# Fitting an antibody to the charged and polar face of Cas2

A surface rich in lysine, arginine and amide side chains poses an awkward chemical problem. Water already satisfies these groups, so a binder must replace the hydrogen bonds it displaces while finding nonpolar surface to bury. The site on the CRISPR-associated endoribonuclease Cas2 posed this problem across helices, strands and loops.

Target sequence: MTENMYYVAYDITDNDVRTAVIQILKNAGFTRIQKSVFCGKISGQQKKDIIEMVKTQITDNDSFYMFLACKQCFGKITIVGKPFDKEYVSNEKGAEVF

Starting antibody Fv: VH: EVKLLESGPGLVQPSQTLSLTCTVSGFSLTSYIVSWVRQPPGKGLEWIAAIGIFGNTEYNSALKSRLSINRDTSKSQVFLKMNSLQTEDTAIYFCTRGVGLEGLDYWGPGTMVTVSS VL: DIQMTQSPPSLSASLGDKVTITCQASQDIFGEVAWYQQKPGKAPRQLIRYASKLALGTPSRFSGSGSGRDFSFSISNVASEDIASYYCLQYTTPYTFGAGTKLEIK

This is the structural model for those sequences.
Amino acid sequence: MTENMYYVAYDITDNDVRTAVIQILKNAGFTRIQKSVFCGKISGQQKKDIIEMVKTQITDNDSFYMFLACKQCFGKITIVGKPFDKEYVSNEKGAEVF
Amino acid sequence: EVKLLESGPGLVQPSQTLSLTCTVSGFSLTSYIVSWVRQPPGKGLEWIAAIGIFGNTEYNSALKSRLSINRDTSKSQVFLKMNSLQTEDTAIYFCTRGVGLEGLDYWGPGTMVTVSS
Amino acid sequence: DIQMTQSPPSLSASLGDKVTITCQASQDIFGEVAWYQQKPGKAPRQLIRYASKLALGTPSRFSGSGSGRDFSFSISNVASEDIASYYCLQYTTPYTFGAGTKLEIK
């Protein structure tokens, strides 16, 4: 079972819809790193399951993007300002913070 | 009705492996996160491990090398193993349910584990 | 790891007082704070979730507030049944409890 790192970014204006999407992401093991940005490690099937759950919540005016982050790419993210715990999110000690 | 119930050995000796079971009812392990939290006598609460809705595992970084969490969804059971027990691992061990923005909302009554020669 | 600095470690209050307990996170936790009451020999009981929302069955004299890194929990009109230890929990990353606050009634 192959797992990959994903960033999720969304733009959801309705508070109830946004709360429901946040709950889906947190229940799926994603970590909130900014108000509308999450990061997590999931398989291809888990990605499909999350997408189906989110589809039941959002409208055509909302957006929900999942961005694949390869292991090397995740380790090279540039952070300015408030950091997040890369080791915890990746479940790997080797992640780099600049 | 949501319930969580811990079971374990009670008394164990140093260097042995702790095995705990949390049996849940009223919810599915594929829909909710289950965590283990411990409390040494007279001290505060310490989160130690969690298993998520996909079976993904998370561990307290200070304890990670000694911990293993697993589940059997068909039996509604979550299992915690802790290797190389020491006397400071003496604590009440709770299992508790996690839900997105709700935090840890339902708790078992806890099971006492005493690590003593 | 996110650290939670809870203060004070203990409080002594008179019946009817308002008391306030604080938790500061080492980073922004997006309101993902819960507050727990624990009486001796019992499991913790969730009183507040998501910084300010009352958990099921929580009396309205309990309240939570805060944002970013700084969070507060208050009890209005302290009663004898409020003698307990209180803990904050952040649940943004690996969960972290504050060290606890013991409330006594004088």
């Amino acid at each position: 079972m192959t797992e990959n790192m994903y960033y999720v970014a969304y733009d959801i204006t309705d508070n109830d819809v946004r709360t429901a999407v946040i709950q889906i992401l947190k229940n799926a093991g994603f970590t909130r790193i900014q108000k509308s940005v999450f990061c997590g490690k999931i398989s291809g099937q888990q990605k499909k399951d999350i997408i189906e759950m989110v589809k039941t919540q959002i409208t055509d005016n909302d957006s929900f993007y999942m961005f694949l982050a390869c292991k090397q790419c995740f380790g090279k993210i540039t952070i300015v300002g408030k950091p997040f715990d890369k080791e915890y999110v990746s479940n790997e000690k080797g992640a780099e913070v600049f | 009705e949501v319930k969580l119930l811990e079971s374990g050995p009670g008394l164990v000796q140093p260097s042995q492996t702790l095995s705990l079971t949390c049996t849940v009812s009223g919810f599915s392990l594929t829909s909710y996160i289950v965590s283990w939290v411990r409390q040494p006598p007279g001290k505060g609460l310490e989160w130690i491990a969690a298993i998520g809705i996909f079976g993904n595992t998370e561990y307290n970084s200070a304890l990670k090398s000694r911990l293993s969490i697993n589940r059997d969804t068909s039996k509604s059971q979550v299992f915690l193993k802790m290797n190389s027990l020491q006397t400071e691992d003496t604590a009440i061990y709770f299992c508790t349910r996690g839900v997105g923005l709700e935090g840890l909302d339902y708790w078992g009554p806890g099971t006492m584990v005493t690590v003593s020669s | 790891d996110i650290q939670m600095t809870q203060s004070p470690p203990s409080l002594s209050a008179s019946l009817g007082d308002k008391v306030t307990i604080t938790c500061q996170a080492s980073q922004d936790i997006f309101g993902e704070v819960a507050w727990y009451q624990q009486k001796p020999g019992k499991a913790p009981r969730q009183l507040i979730r998501y910084a300010s929302k009352l958990a099921l069955g929580t009396p309205s004299r309990f309240s939570g507030s805060g944002s970013g890194r700084d969070f507060s929990f208050s009890i209005s009109n302290v009663a004898s049944e409020d003698i307990a230890s209180y803990y904050c929990l952040q649940y943004t990353t690996p969960y972290t409890f504050g060290a606890g606050t013991k409330l006594e009634i004088k």

All structures and binding outcomes here were computed, and none was measured in the lab. Each variant was built on the current lead, initially the starting Fv, and compared with it. Numbering runs sequentially along each chain, without an antibody numbering scheme. Antibody residues carry a VH or VL label, and unlabelled residues belong to Cas2.

## VL Phe30Ser

With VL Phe30Ser present, the antibody's predicted hold on Cas2 loosened sharply. The CDR-L1 phenylalanine had rested against Arg32, Ile33, Gln34 and Lys35, and the serine variant could not be placed reliably on the target. Long polar side chains offer carbon-rich stems for a ring to cover, and serine was probably too small to do so.

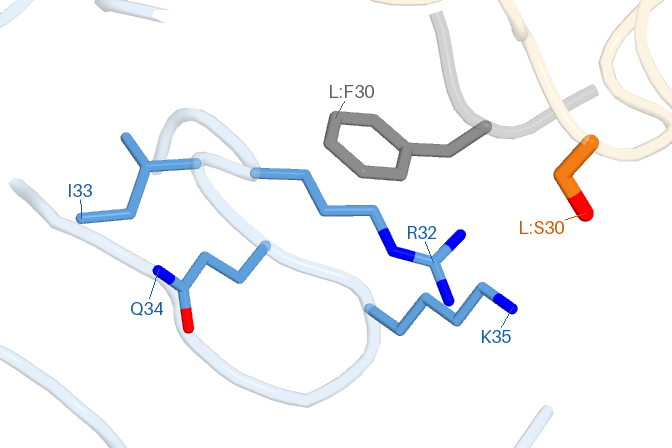
VL Phe30Ser beside Arg32, Ile33, Gln34 and Lys35, with the old side chain gray, the new one orange and target residues blue, as in all the close-ups. In every panel, a dashed line is a polar contact in that particular model; only those that persist from model to model count as bonds in the text.

## VL Glu32Asp

Modelled binding suffered with VL Glu32Asp. This CDR-L1 glutamate had lain against Lys26 and formed salt bridges with both Lys26 and Arg32. Aspartate kept only the Lys26 bridge. It has the same charge but is one methylene shorter, so reach seemed to matter here.

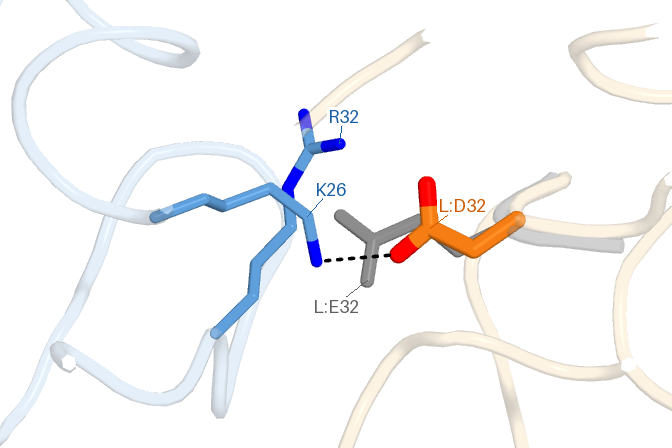
VL Glu32Asp with Lys26 and Arg32.

## VH Ile53Leu, VH Gly100Lys and VL Gln27Arg

Predicted affinity after VH Ile53Leu, VH Gly100Lys and VL Gln27Arg turned out far lower. VH Ile53 in CDR-H2 had touched Asn27 and Ala28, the backbone of VH Gly100 in CDR-H3 had hydrogen-bonded to Asn27, and VL Gln27 had no consistent partner. No dependable complex emerged. A lysine replacing glycine may have crowded the helix, but the three effects could not be separated.

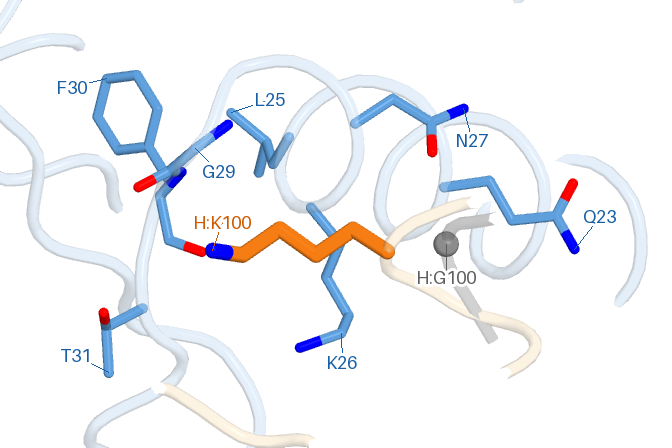
VH Gly100Lys, laid onto the earlier design's pose, near Gln23, Lys26, Asn27 and neighbouring target residues.

## VH Phe54Gln

Once VH Phe54Gln was in place, the computed grip weakened greatly. The CDR-H2 ring had nestled against Ala28, Gln46 and Ile50, bridging two helices, whereas glutamine left the binding geometry uncertain. A flexible amide was presumably a poor cover for this partly nonpolar patch.

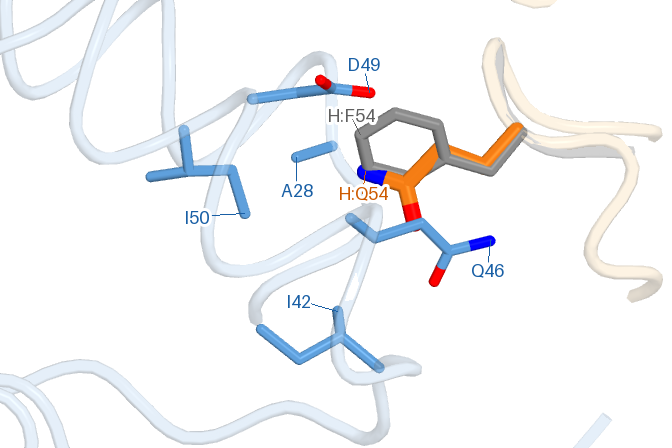
VH Phe54Gln, laid onto the earlier design's pose, with Ala28, Ile42, Gln46, Asp49 and Ile50.

## VL Tyr91Ala

Predicted binding fell steeply with VL Tyr91Ala, and the model settled on no trustworthy arrangement. The tyrosine had hydrogen-bonded to Lys26 through its backbone, which alanine also has, so the contacts did not explain the loss. The ring may have supported the shape of CDR-L3.

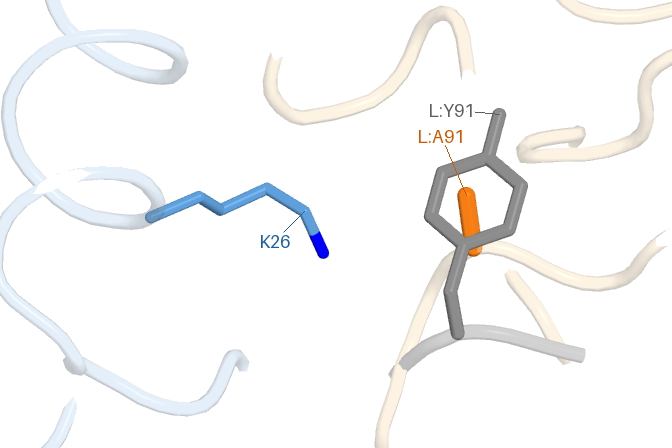
VL Tyr91Ala beside Lys26.

## VH Ile53Pro, VL Tyr91Gly and VL Thr92Leu

Expected affinity following VH Ile53Pro, VL Tyr91Gly and VL Thr92Leu came out much lower. VL Gly91 kept the backbone bond to Lys26. VL Leu92 bonded to that lysine through its own backbone and leaned on Arg32, which the threonine had only grazed. However, VH Pro53 lost Ala28, and VH Phe54 slipped off Ile50. Proline and glycine both alter a loop's preferred shapes, though no single substitution could be blamed.

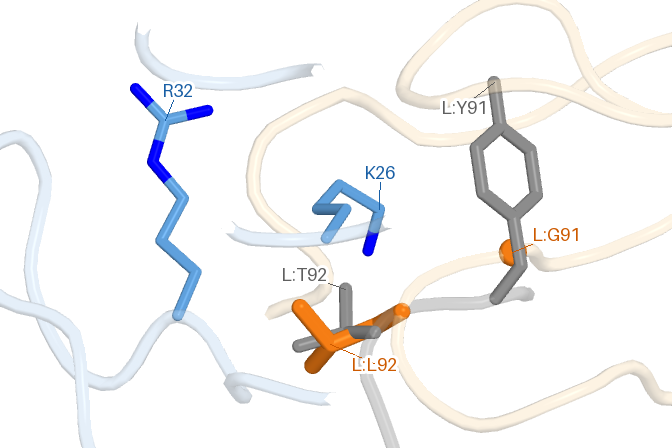
VL Thr92Leu and VL Tyr91Gly with Lys26 and Arg32.

## VH Glu58Lys

With VH Glu58Lys, the predicted hold tightened. The CDR-H2 glutamate had hydrogen-bonded to Tyr88. Lysine lay along that residue and donated hydrogen bonds to the backbones of Tyr88 and Val89, and to Asn91. Backbone carbonyls at the end of a helix suit an ammonium group and offer a carboxylate nothing, which plausibly explained the gain.

VH Lys64 also formed a salt bridge with Glu87, while VL Asp28 lost one with Lys82. This variant became the current lead.

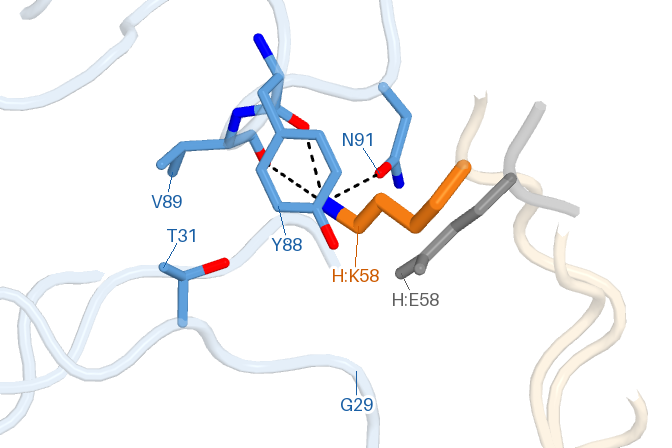
VH Glu58Lys with Gly29, Thr31, Tyr88, Val89 and Asn91.

## VH Asn56Gln, VH Lys58Glu and VL Thr92Asp

Computed binding suffered badly under VH Asn56Gln, VH Lys58Glu and VL Thr92Asp. VH Gln56 in CDR-H2 reached the backbones of Asn27 and Ala28, and the backbone of VL Asp92 bonded to Lys26. The restored glutamate still engaged Tyr88, but the lysine's bonds to the target backbone and Asn91 vanished, as did the bridge from VH Lys64 to Glu87. The reversal probably contributed, although the other substitutions may have shared the cost.

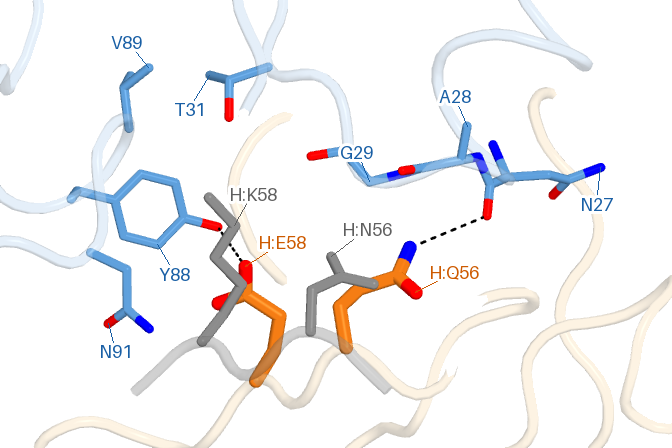
VH Lys58Glu and VH Asn56Gln near Asn27, Ala28, Tyr88, Val89 and Asn91.

## VH Leu101His

Modelled affinity after VH Leu101His was lower. The CDR-H3 leucine had lain across Thr19, Ile22, Gln23 and Lys26 on one helical face. Histidine kept the others but lost Lys26. A flat, polar ring likely fitted less snugly than a branched hydrocarbon.

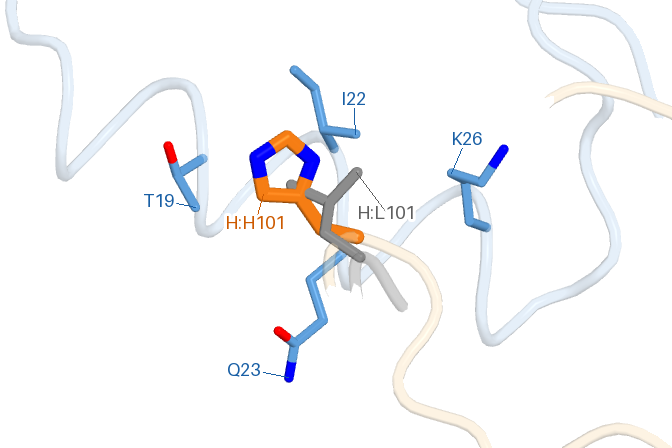
VH Leu101His against Thr19, Ile22, Gln23 and Lys26.

## VH Lys58Phe

When VH Lys58Phe was introduced, the expected hold loosened. The ring settled against Gly29 and gave up the lysine's bonds to Tyr88, Val89 and Asn91, and VH Lys64 again parted from Glu87. Like glutamate, phenylalanine cannot donate a side-chain hydrogen bond, which suggested that this position needed a donor.

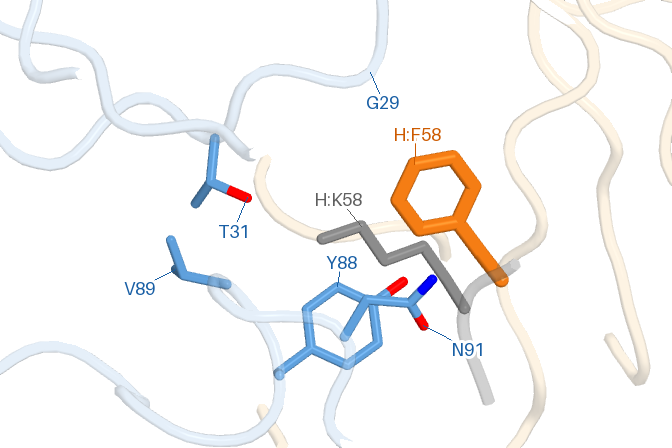
VH Lys58Phe with Gly29, Thr31, Tyr88, Val89 and Asn91.

## VH Gly52Tyr

Predicted binding improved with VH Gly52Tyr. The CDR-H2 glycine had made no lasting contact, whereas tyrosine covered Ala28 and Gly29. Such small residues leave room for a ring to approach the backbone, so it probably filled vacant space.

Nearby, VH Phe54 reached Met53 and the backbone of VH Gly100 bonded to Gln23. VH Lys58 traded its bonds to Val89 and Asn91 for one to the Gly29 backbone. The tyrosine joined that lysine in the current lead.

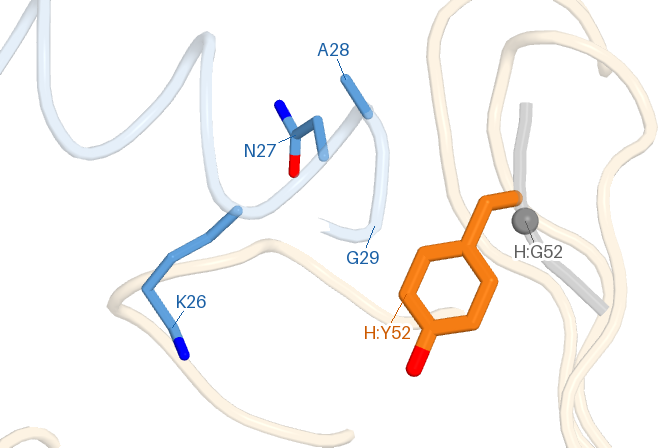
VH Gly52Tyr beside Lys26, Asn27, Ala28 and Gly29.

## VH Tyr59Trp

Computed affinity following VH Tyr59Trp was essentially unchanged. The CDR-H2 tyrosine had only brushed Tyr88, while the larger indole rested on Asn91 and Lys93. Meanwhile VH Phe54 lost Met53 and VL Phe30 lost Ile33, so gains and losses may have cancelled. The current lead stayed as it was.

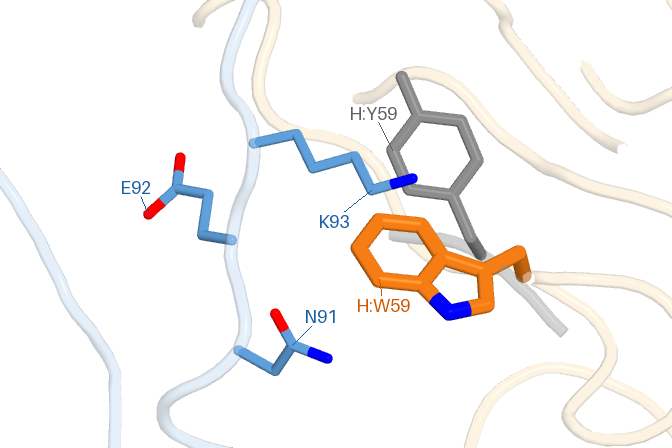
VH Tyr59Trp with Asn91, Glu92 and Lys93.

## VH Asn56Gln, VH Tyr59Trp and VL Pro94Ala

With VH Asn56Gln, VH Tyr59Trp and VL Pro94Ala together, the modelled grip strengthened. VH Asn56 had bonded to the Ala28 backbone, and the longer glutamine instead reached Glu3, Gln46 and the Lys41 backbone. VH Trp59 again met Asn91 and Lys93. In CDR-L3, VL Ala94 stayed against Tyr88 and added a backbone hydrogen bond to it, plausibly through the NH that proline lacks. VH Lys58 also regained Val89 and Asn91.

Tryptophan alone had been neutral, and the other two substitutions were never isolated, so the credit belonged to the combination. All three were carried into the current lead.

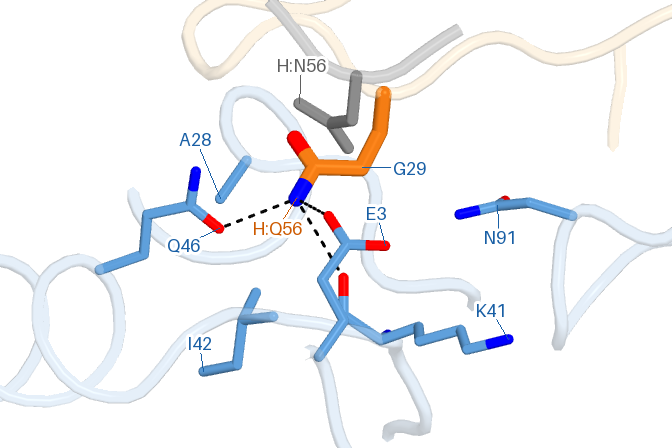
VH Asn56Gln with Glu3, Ala28, Lys41, Gln46 and nearby target residues.

## VH Phe54Asn, VL Gln27Glu and VL Thr92Gln

Expected binding declined with VH Phe54Asn, VL Gln27Glu and VL Thr92Gln. VL Glu27 in CDR-L1 added a salt bridge to Lys82, and VL Gln92 reached the Arg32 backbone. VH Asn54 hydrogen-bonded to Ala28 and Gln46 but no longer touched Ile50. The new polar contacts may not have repaid the missing ring. That reading agreed with VH Phe54Gln, though this variant could not confirm it.

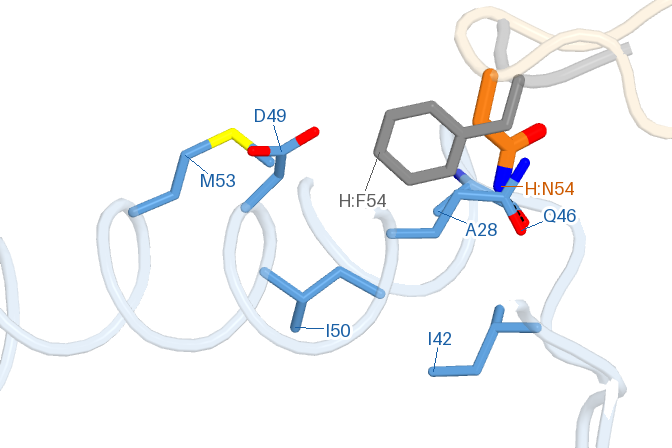
VH Phe54Asn among Ala28, Ile42, Gln46, Asp49, Ile50 and Met53.

## VH Ile53Thr

Predicted affinity after VH Ile53Thr turned out lower. Threonine preserved the backbone-to-backbone bond with Asn27 and added a side-chain bond to that residue's backbone. However, it lost contact with Ala28, and VL Thr92 lost its bond to Lys26. Isoleucine's nonpolar bulk was apparently worth more than the hydroxyl.

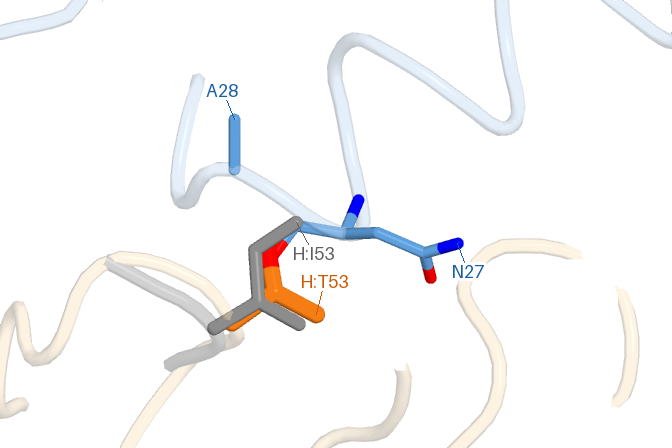
VH Ile53Thr with Asn27 and Ala28.

## What Cas2 asked of a binder

The best design carried VH Gly52Tyr, VH Asn56Gln, VH Glu58Lys, VH Tyr59Trp and VL Pro94Ala. Its interface was modelled with confidence, and it was predicted to bind far better than the starting Fv.

Final sequence: VH: EVKLLESGPGLVQPSQTLSLTCTVSGFSLTSYIVSWVRQPPGKGLEWIAAIYIFGQTKWNSALKSRLSINRDTSKSQVFLKMNSLQTEDTAIYFCTRGVGLEGLDYWGPGTMVTVSS VL: DIQMTQSPPSLSASLGDKVTITCQASQDIFGEVAWYQQKPGKAPRQLIRYASKLALGTPSRFSGSGSGRDFSFSISNVASEDIASYYCLQYTTAYTFGAGTKLEIK

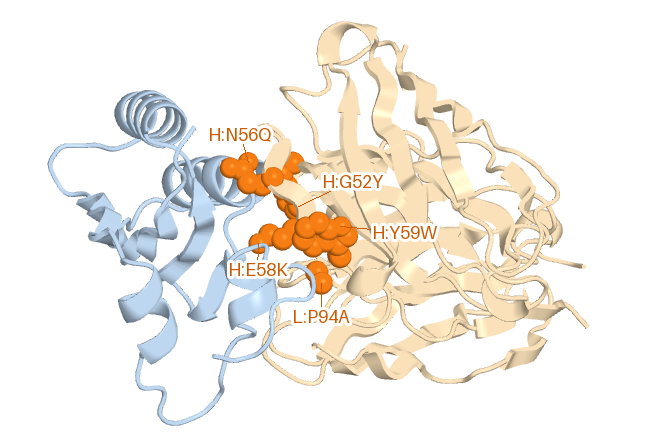
The whole final complex, with Cas2 pale blue, the antibody pale orange and side chains that differ from the start as orange spheres.

The predictions favored nonpolar and aromatic cover along the stretch from Thr19 to Gly29, supplied by VH Leu101, VH Ile53 and VH Tyr52. They also favored rings at VH Phe54, against Ile50, and at VL Phe30, against Arg32 and Lys35. VL Tyr91 mattered too, perhaps as structural support.

Polar groups did best where their reach and chemistry matched a partner: VL Glu32 spanning Lys26 and Arg32, and VH Lys58 donating to the backbone around Tyr88. VH Gln56, VH Trp59 and VL Ala94 were supported only as a set.

The predictions argued against shrinking the aromatic anchors, shortening VL Glu32, replacing VH Lys58 with an acid or a nonpolar ring, and trading close nonpolar contact for extra hydrogen bonds.